# A nanobody against the helical face of a RelE/ParE toxin

How can a few loops grip a surface that is part charge and part grease? That was the problem posed by this bacterial type II toxin-antitoxin toxin of the RelE/ParE family. Its helices set acidic side chains beside a patch of alanine, leucine and proline, with glutamine and arginine further along.

The target sequence: MFCIFTAQAETDLESIADYIALDNPARALSFVQEIRERCRHIAHAPRGYPLAPEYGEDIRKLPFGNYLILYTLQADDIVILHIPHSARDLPVHS

The starting nanobody: QVQLVESGGGLVQAGGSLRLSCAASGSTVSDYSIGWYRQAPGKQRELVAAIFRRGLILYADSVKGRFTLSRDNAKNTVYLQMNSLKPEDTAVYYCNVITKSEYWGQGTQVTVSS

All complexes here were modeled, and every binding outcome was a prediction, not a measurement. Numbering is sequential along each chain, with no antibody scheme. Each mutant was built on the incumbent, the best design up to then, and compared with it.

## The acidic patch and its flanks

Arginine in place of the binder's Tyr32, with glycine in place of Arg53, was predicted to weaken binding greatly. In CDR1, Tyr32 had only grazed the target's Glu14. In CDR2, Arg53 had lain against Glu14 and Asp18, hydrogen-bonded to Ser15 and formed a salt bridge with Asp18. Stripping away that side chain was the likelier harm, but the mutant had no reliable pose to examine.

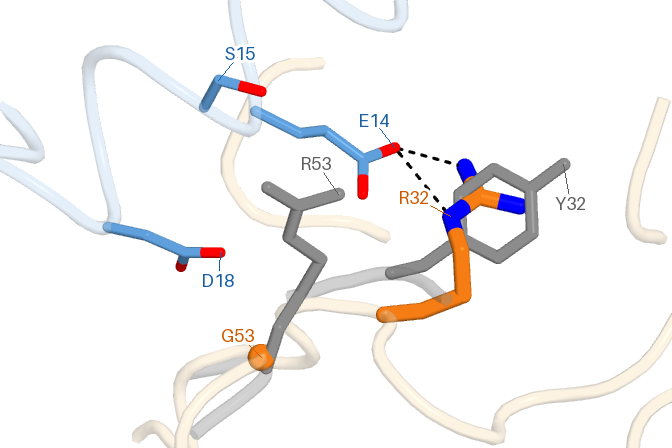
Glycine for Arg53 and arginine for Tyr32 near target Glu14, Ser15 and Asp18, with old side chains gray, new ones orange and target residues blue. The close-ups each come from a single predicted structure, whose polar contacts are dashed; the text follows the consensus of the predictions, so the two can differ.

The binder was next given isoleucine in place of Leu58 and serine in place of Thr99, and the prediction was impaired binding. Leu58, in CDR2, had rested on the target's Pro25. Thr99, in CDR3, had packed against Leu13, Glu14 and Val32 and hydrogen-bonded to Glu14. Serine keeps the hydroxyl but lacks the methyl, so packing may have suffered, though the pose was too uncertain to tell.

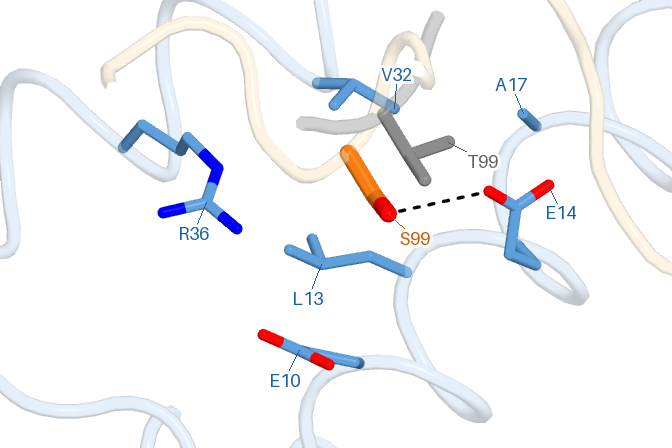
Serine for Thr99, with target Leu13, Glu14, Val32 and Arg36.

The mutant with glycine in place of Ser33 was predicted to bind better, and became the incumbent. This CDR1 position lost its side-chain hydrogen bond to the target's Glu14 but kept the backbone one. The binder's Lys100 gained a backbone bond to Gln33, while Glu102 lost its salt bridge with Arg36. That trade did not obviously explain the gain, but perhaps glycine let the loops settle more comfortably.

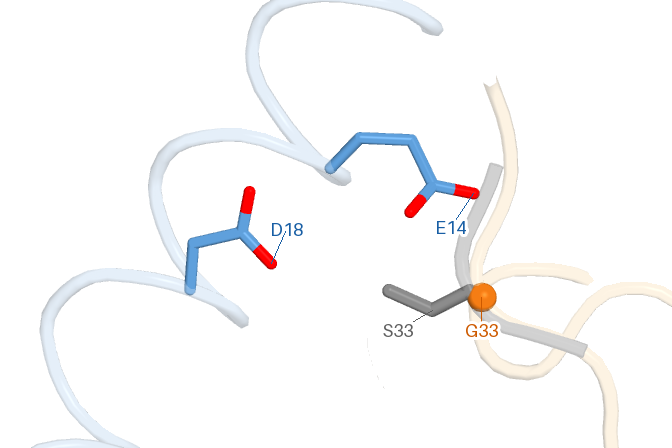
Glycine for Ser33, with target Glu14 and Asp18.

Alanine in place of Gly33, with leucine in place of Arg54, left a large predicted advantage to the incumbent. Gly33 had offered its backbone to the target's Glu14, and Arg54, in CDR2, had scarcely reached Asp18. With no trustworthy pose, I could not separate the cost of an added methyl from that of a lost charge.

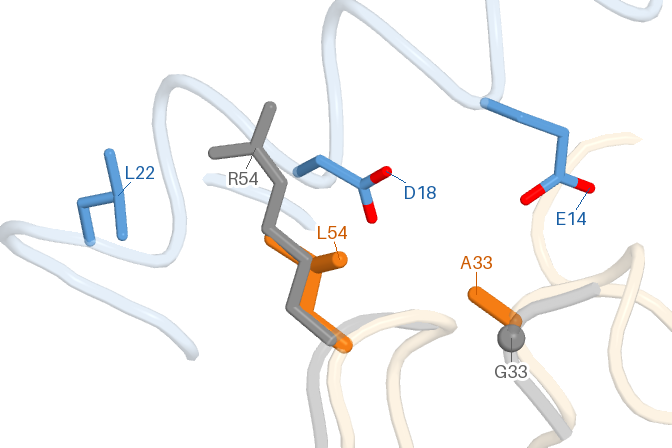
Alanine for Gly33 and leucine for Arg54, with target Glu14, Asp18 and Leu22.

## The nonpolar patch and the CDR3 edge

Tryptophan in place of Phe52 was, by prediction, strongly affinity-reducing. The phenyl ring had sat in CDR2 amid the target's Ala17, Ala21, Pro25, Ala28 and Leu29. No convincing pose emerged for this single replacement, which suggested that the larger indole did not fit the hollow among those residues.

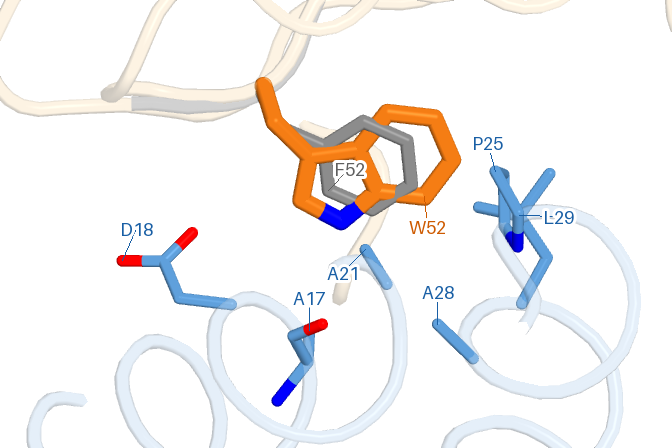
Tryptophan for Phe52, with target Ala17, Ala21, Pro25, Ala28 and Leu29.

Isoleucine in place of Leu56, with glutamate in place of Lys100, improved predicted binding, and both were carried forward. Ile56, in CDR2, kept leucine's contacts with the target's Ala21 and Pro25 and also reached Leu22. Glu100, in CDR3, kept the backbone bond to Gln33, although Ser101 lost its own bond there. Broader packing could have helped, as could a negative charge near the target's Arg36, but neither was tested alone.

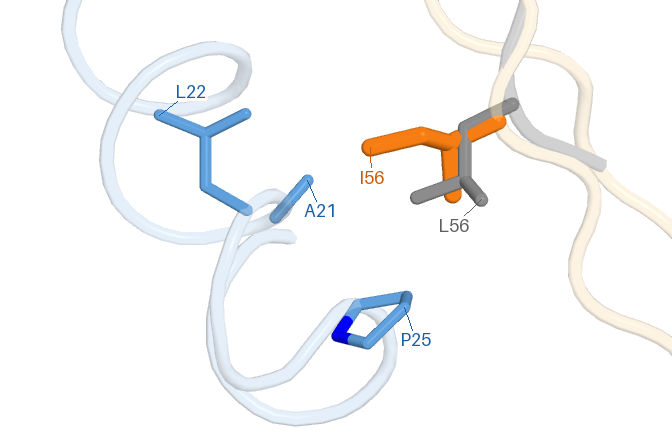
Isoleucine for Leu56, with target Ala21, Leu22 and Pro25.

With asparagine in place of Glu100, what followed for predicted binding was essentially no change, and the incumbent stayed. Asn100 lost the backbone bond and merely brushed the target's Gln33 and Arg36, while the binder's Ser101 lost a hydrogen bond to Arg40. Apparently neither those bonds nor the negative charge mattered much.

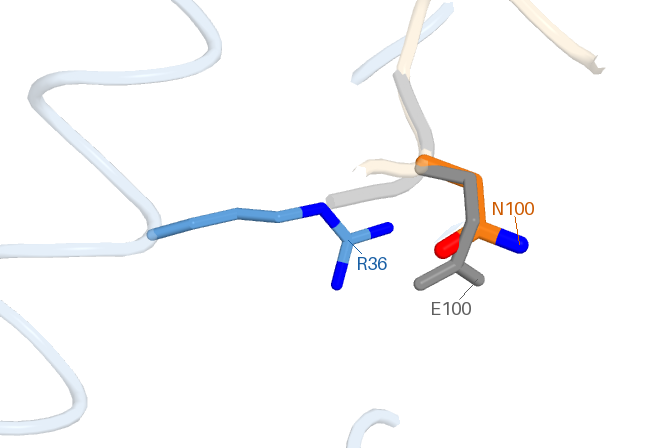
Asparagine for Glu100, with target Arg36.

The mutant with phenylalanine in place of Leu58 was expected to bind about as well, so leucine remained. The ring kept contact with the target's Pro25 and Ala26 and extended to Leu29, which the binder's Ala50 now also touched. There seemed to be room here, but extra contact brought no evident reward.

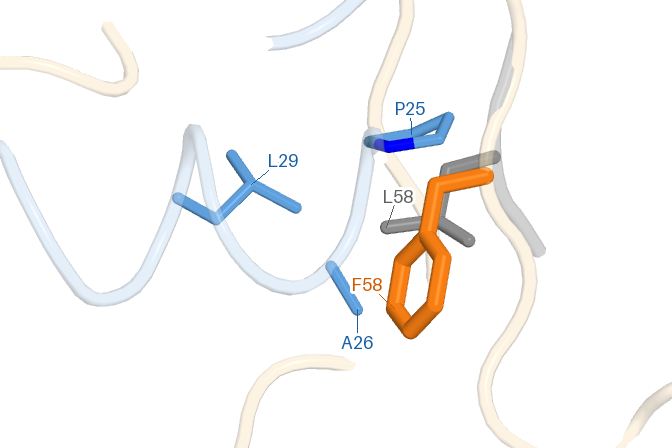
Phenylalanine for Leu58, with target Pro25, Ala26 and Leu29.

## Around Glu14 and Asp18

Arginine in place of Gly33, with histidine in place of Arg53, lost to the incumbent by a wide predicted margin. No dependable pose was found. Arginine might have crowded the backbone approach to the target's Glu14, while histidine, short and mostly neutral, would be a poor substitute in the salt bridge with Asp18.

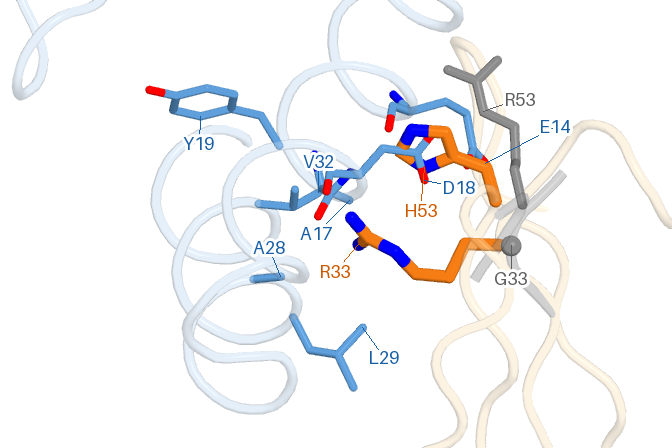
Histidine for Arg53 and arginine for Gly33, laid onto the earlier design's pose, with target Glu14, Asp18 and Leu29.

Tyrosine in place of Phe52, with serine in place of Arg53, was predicted to be sharply affinity-reducing. Tyr52 kept the ring's packing and added a hydrogen bond to the backbone of the target's Pro25. Ser53 offered only a backbone bond to Asp18, and the binder's Glu100 lost its bond to Gln33. Losing arginine's network probably hurt, though a hydroxyl in a greasy hollow may have too.

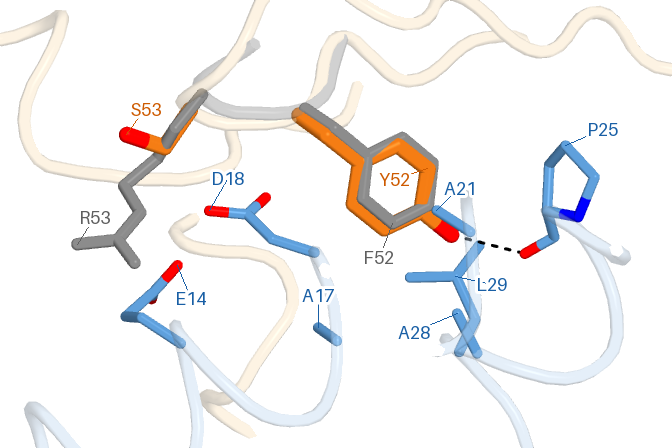
Tyrosine for Phe52 and serine for Arg53, with target Asp18, Ala21, Pro25 and Leu29.

Lysine in place of Arg53, with proline in place of Ile56, weakened predicted binding severely. Lys53 kept the charge but simply leaned on the target's Asp18, and Pro56 hardly met Ala21 and Pro25. The binder's Arg54 picked up a salt bridge with Asp18, while CDR3 lost hydrogen bonds to Gln33 and Arg40. Positive charge nearby was evidently not enough to rescue this pair.

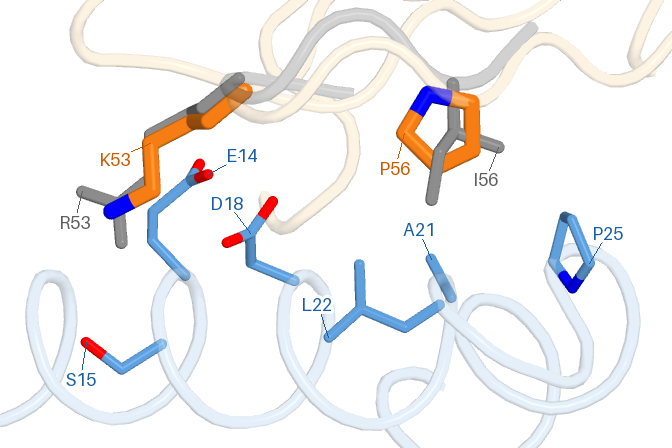
Lysine for Arg53 and proline for Ile56, with target Glu14, Asp18, Ala21 and Pro25.

## The rim of the interface

The binder then received isoleucine in place of Arg54 and leucine in place of Ser101; predicted binding was enhanced, making this the incumbent. Where arginine had skimmed the target's Asp18 and Leu22, Ile54 packed against them. Leu101, in CDR3, traded serine's hydrogen bond to Arg40 for packing on Gln33, and the binder's Glu100 lost its backbone bond. Nonpolar contact plausibly outweighed exposed hydrogen bonds, which compete with water, though the credit could not be divided.

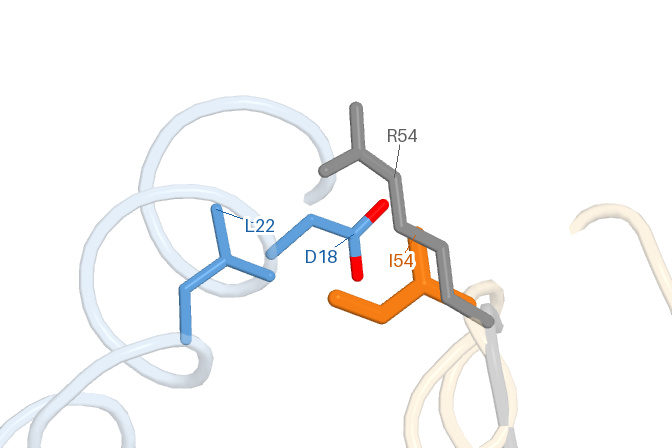
Isoleucine for Arg54, with target Asp18 and Leu22.

The mutant with threonine in place of Ile56 and arginine in place of Leu58 was predicted to bind far worse. Thr56 held only the target's Pro25, giving up Ala21 and Leu22. Arg58 still lay on Pro25 and Ala26, but brought charge to a nonpolar surface. The binder's Glu100 also came near the like-charged Glu10. Any of these could have contributed.

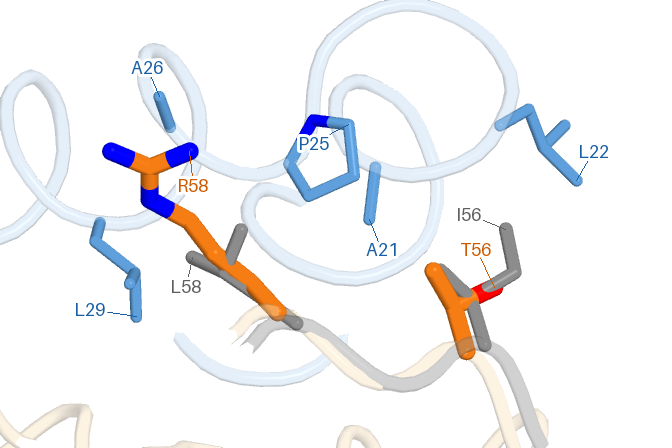
Arginine for Leu58 and threonine for Ile56, with target Ala21, Leu22, Pro25 and Ala26.

Leucine in place of Gly33, with valine in place of Ile56, gave the incumbent a large predicted advantage. Leu33 kept the backbone bond to the target's Glu14 and reached Leu29. Val56, like threonine, retained only Pro25, and the binder's Glu100 again approached Glu10. Bulk at position 33 may have shifted the fit, or valine may have been too short.

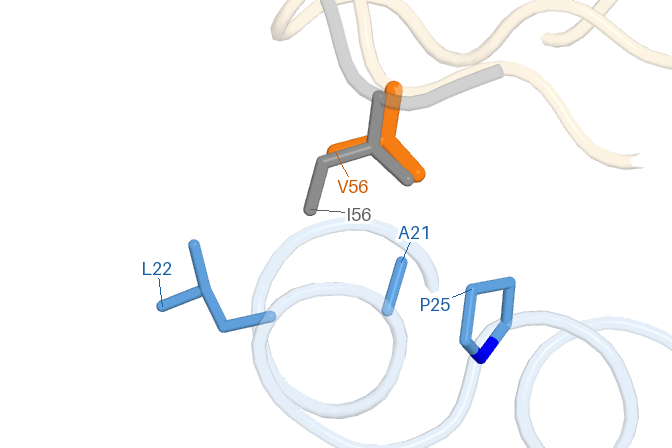
Valine for Ile56, with target Ala21, Leu22 and Pro25.

Serine in place of Gly33, with phenylalanine in place of Glu100, came out as affinity-reducing in the model. Serine restored its side-chain bond to the target's Glu14, and Phe100 kept packing on Arg36 while adding a backbone bond to it. These contacts did not explain the decline, but it agreed with the earlier preference for glycine over serine.

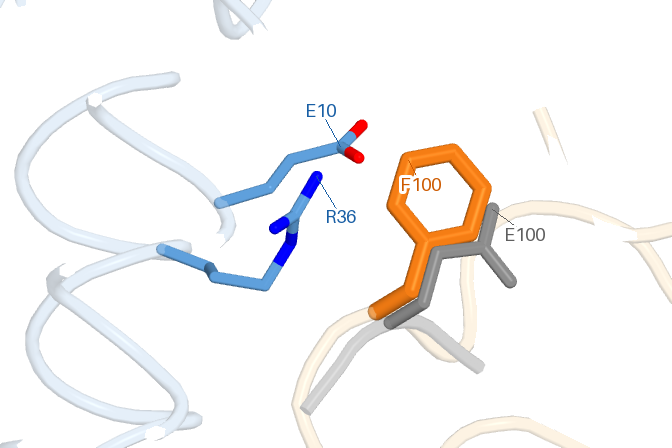
Phenylalanine for Glu100, with target Glu10 and Arg36.

Isoleucine in place of Arg53, with methionine in place of Glu100, weakened predicted binding. Ile53 kept packing on the target's Glu14 and a backbone bond to Asp18, but lost the salt bridge and the Ser15 bond. Met100 touched Glu10 and bonded through its backbone to Arg36, with which the binder's Glu102 regained a salt bridge. Those gains seemed unable to make up for arginine.

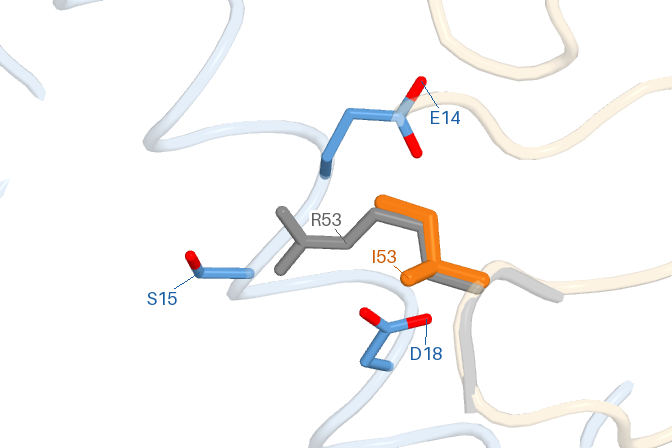
Isoleucine for Arg53, with target Glu14, Ser15 and Asp18.

## What this surface asked of a binder

The best design carried Gly33, Ile54, Ile56, Glu100 and Leu101. It was predicted to bind far better than the starting nanobody, with a confidently modeled interface.

Its sequence: QVQLVESGGGLVQAGGSLRLSCAASGSTVSDYGIGWYRQAPGKQRELVAAIFRIGIILYADSVKGRFTLSRDNAKNTVYLQMNSLKPEDTAVYYCNVITELEYWGQGTQVTVSS

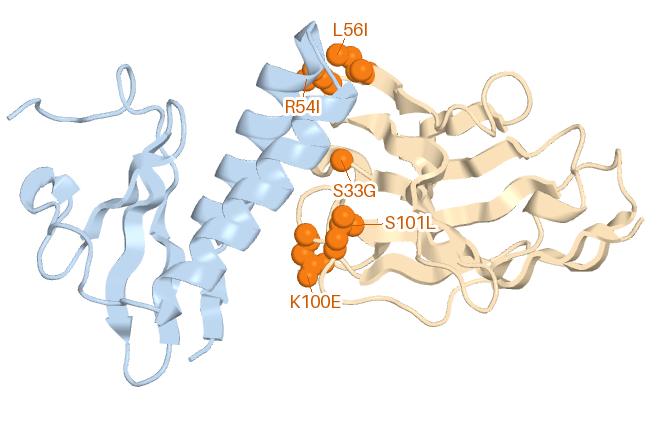
The whole final complex, with the target pale blue, the binder pale orange and side chains that differ from the start as orange spheres.

The predictions favored a CDR2 that matched both halves of the site: Phe52 in the hollow from the target's Ala17 to Leu29, and Arg53 spanning Glu14, Ser15 and Asp18. Every mutant lacking that arginine fared worse, although each carried a second replacement. Around this pair they favored nonpolar side chains, with isoleucines at 54 and 56 meeting the target's Leu22, and leucine or phenylalanine at 58 over Pro25.

In CDR1 they favored glycine at 33, bonding to Glu14 through its backbone. In CDR3, the best design kept Ile98 on the target's Leu29 and Thr99 against Leu13, Glu14 and Val32, with Leu101 on Gln33. Position 100 accepted glutamate or asparagine.

The clearest things to avoid were tryptophan at 52 and serine at 33. Paired replacements also cautioned against other side chains at 33, smaller residues at 56, charge at 58 and trimming Thr99. An extra hydrogen bond or contact was, by itself, no promise of better predicted binding.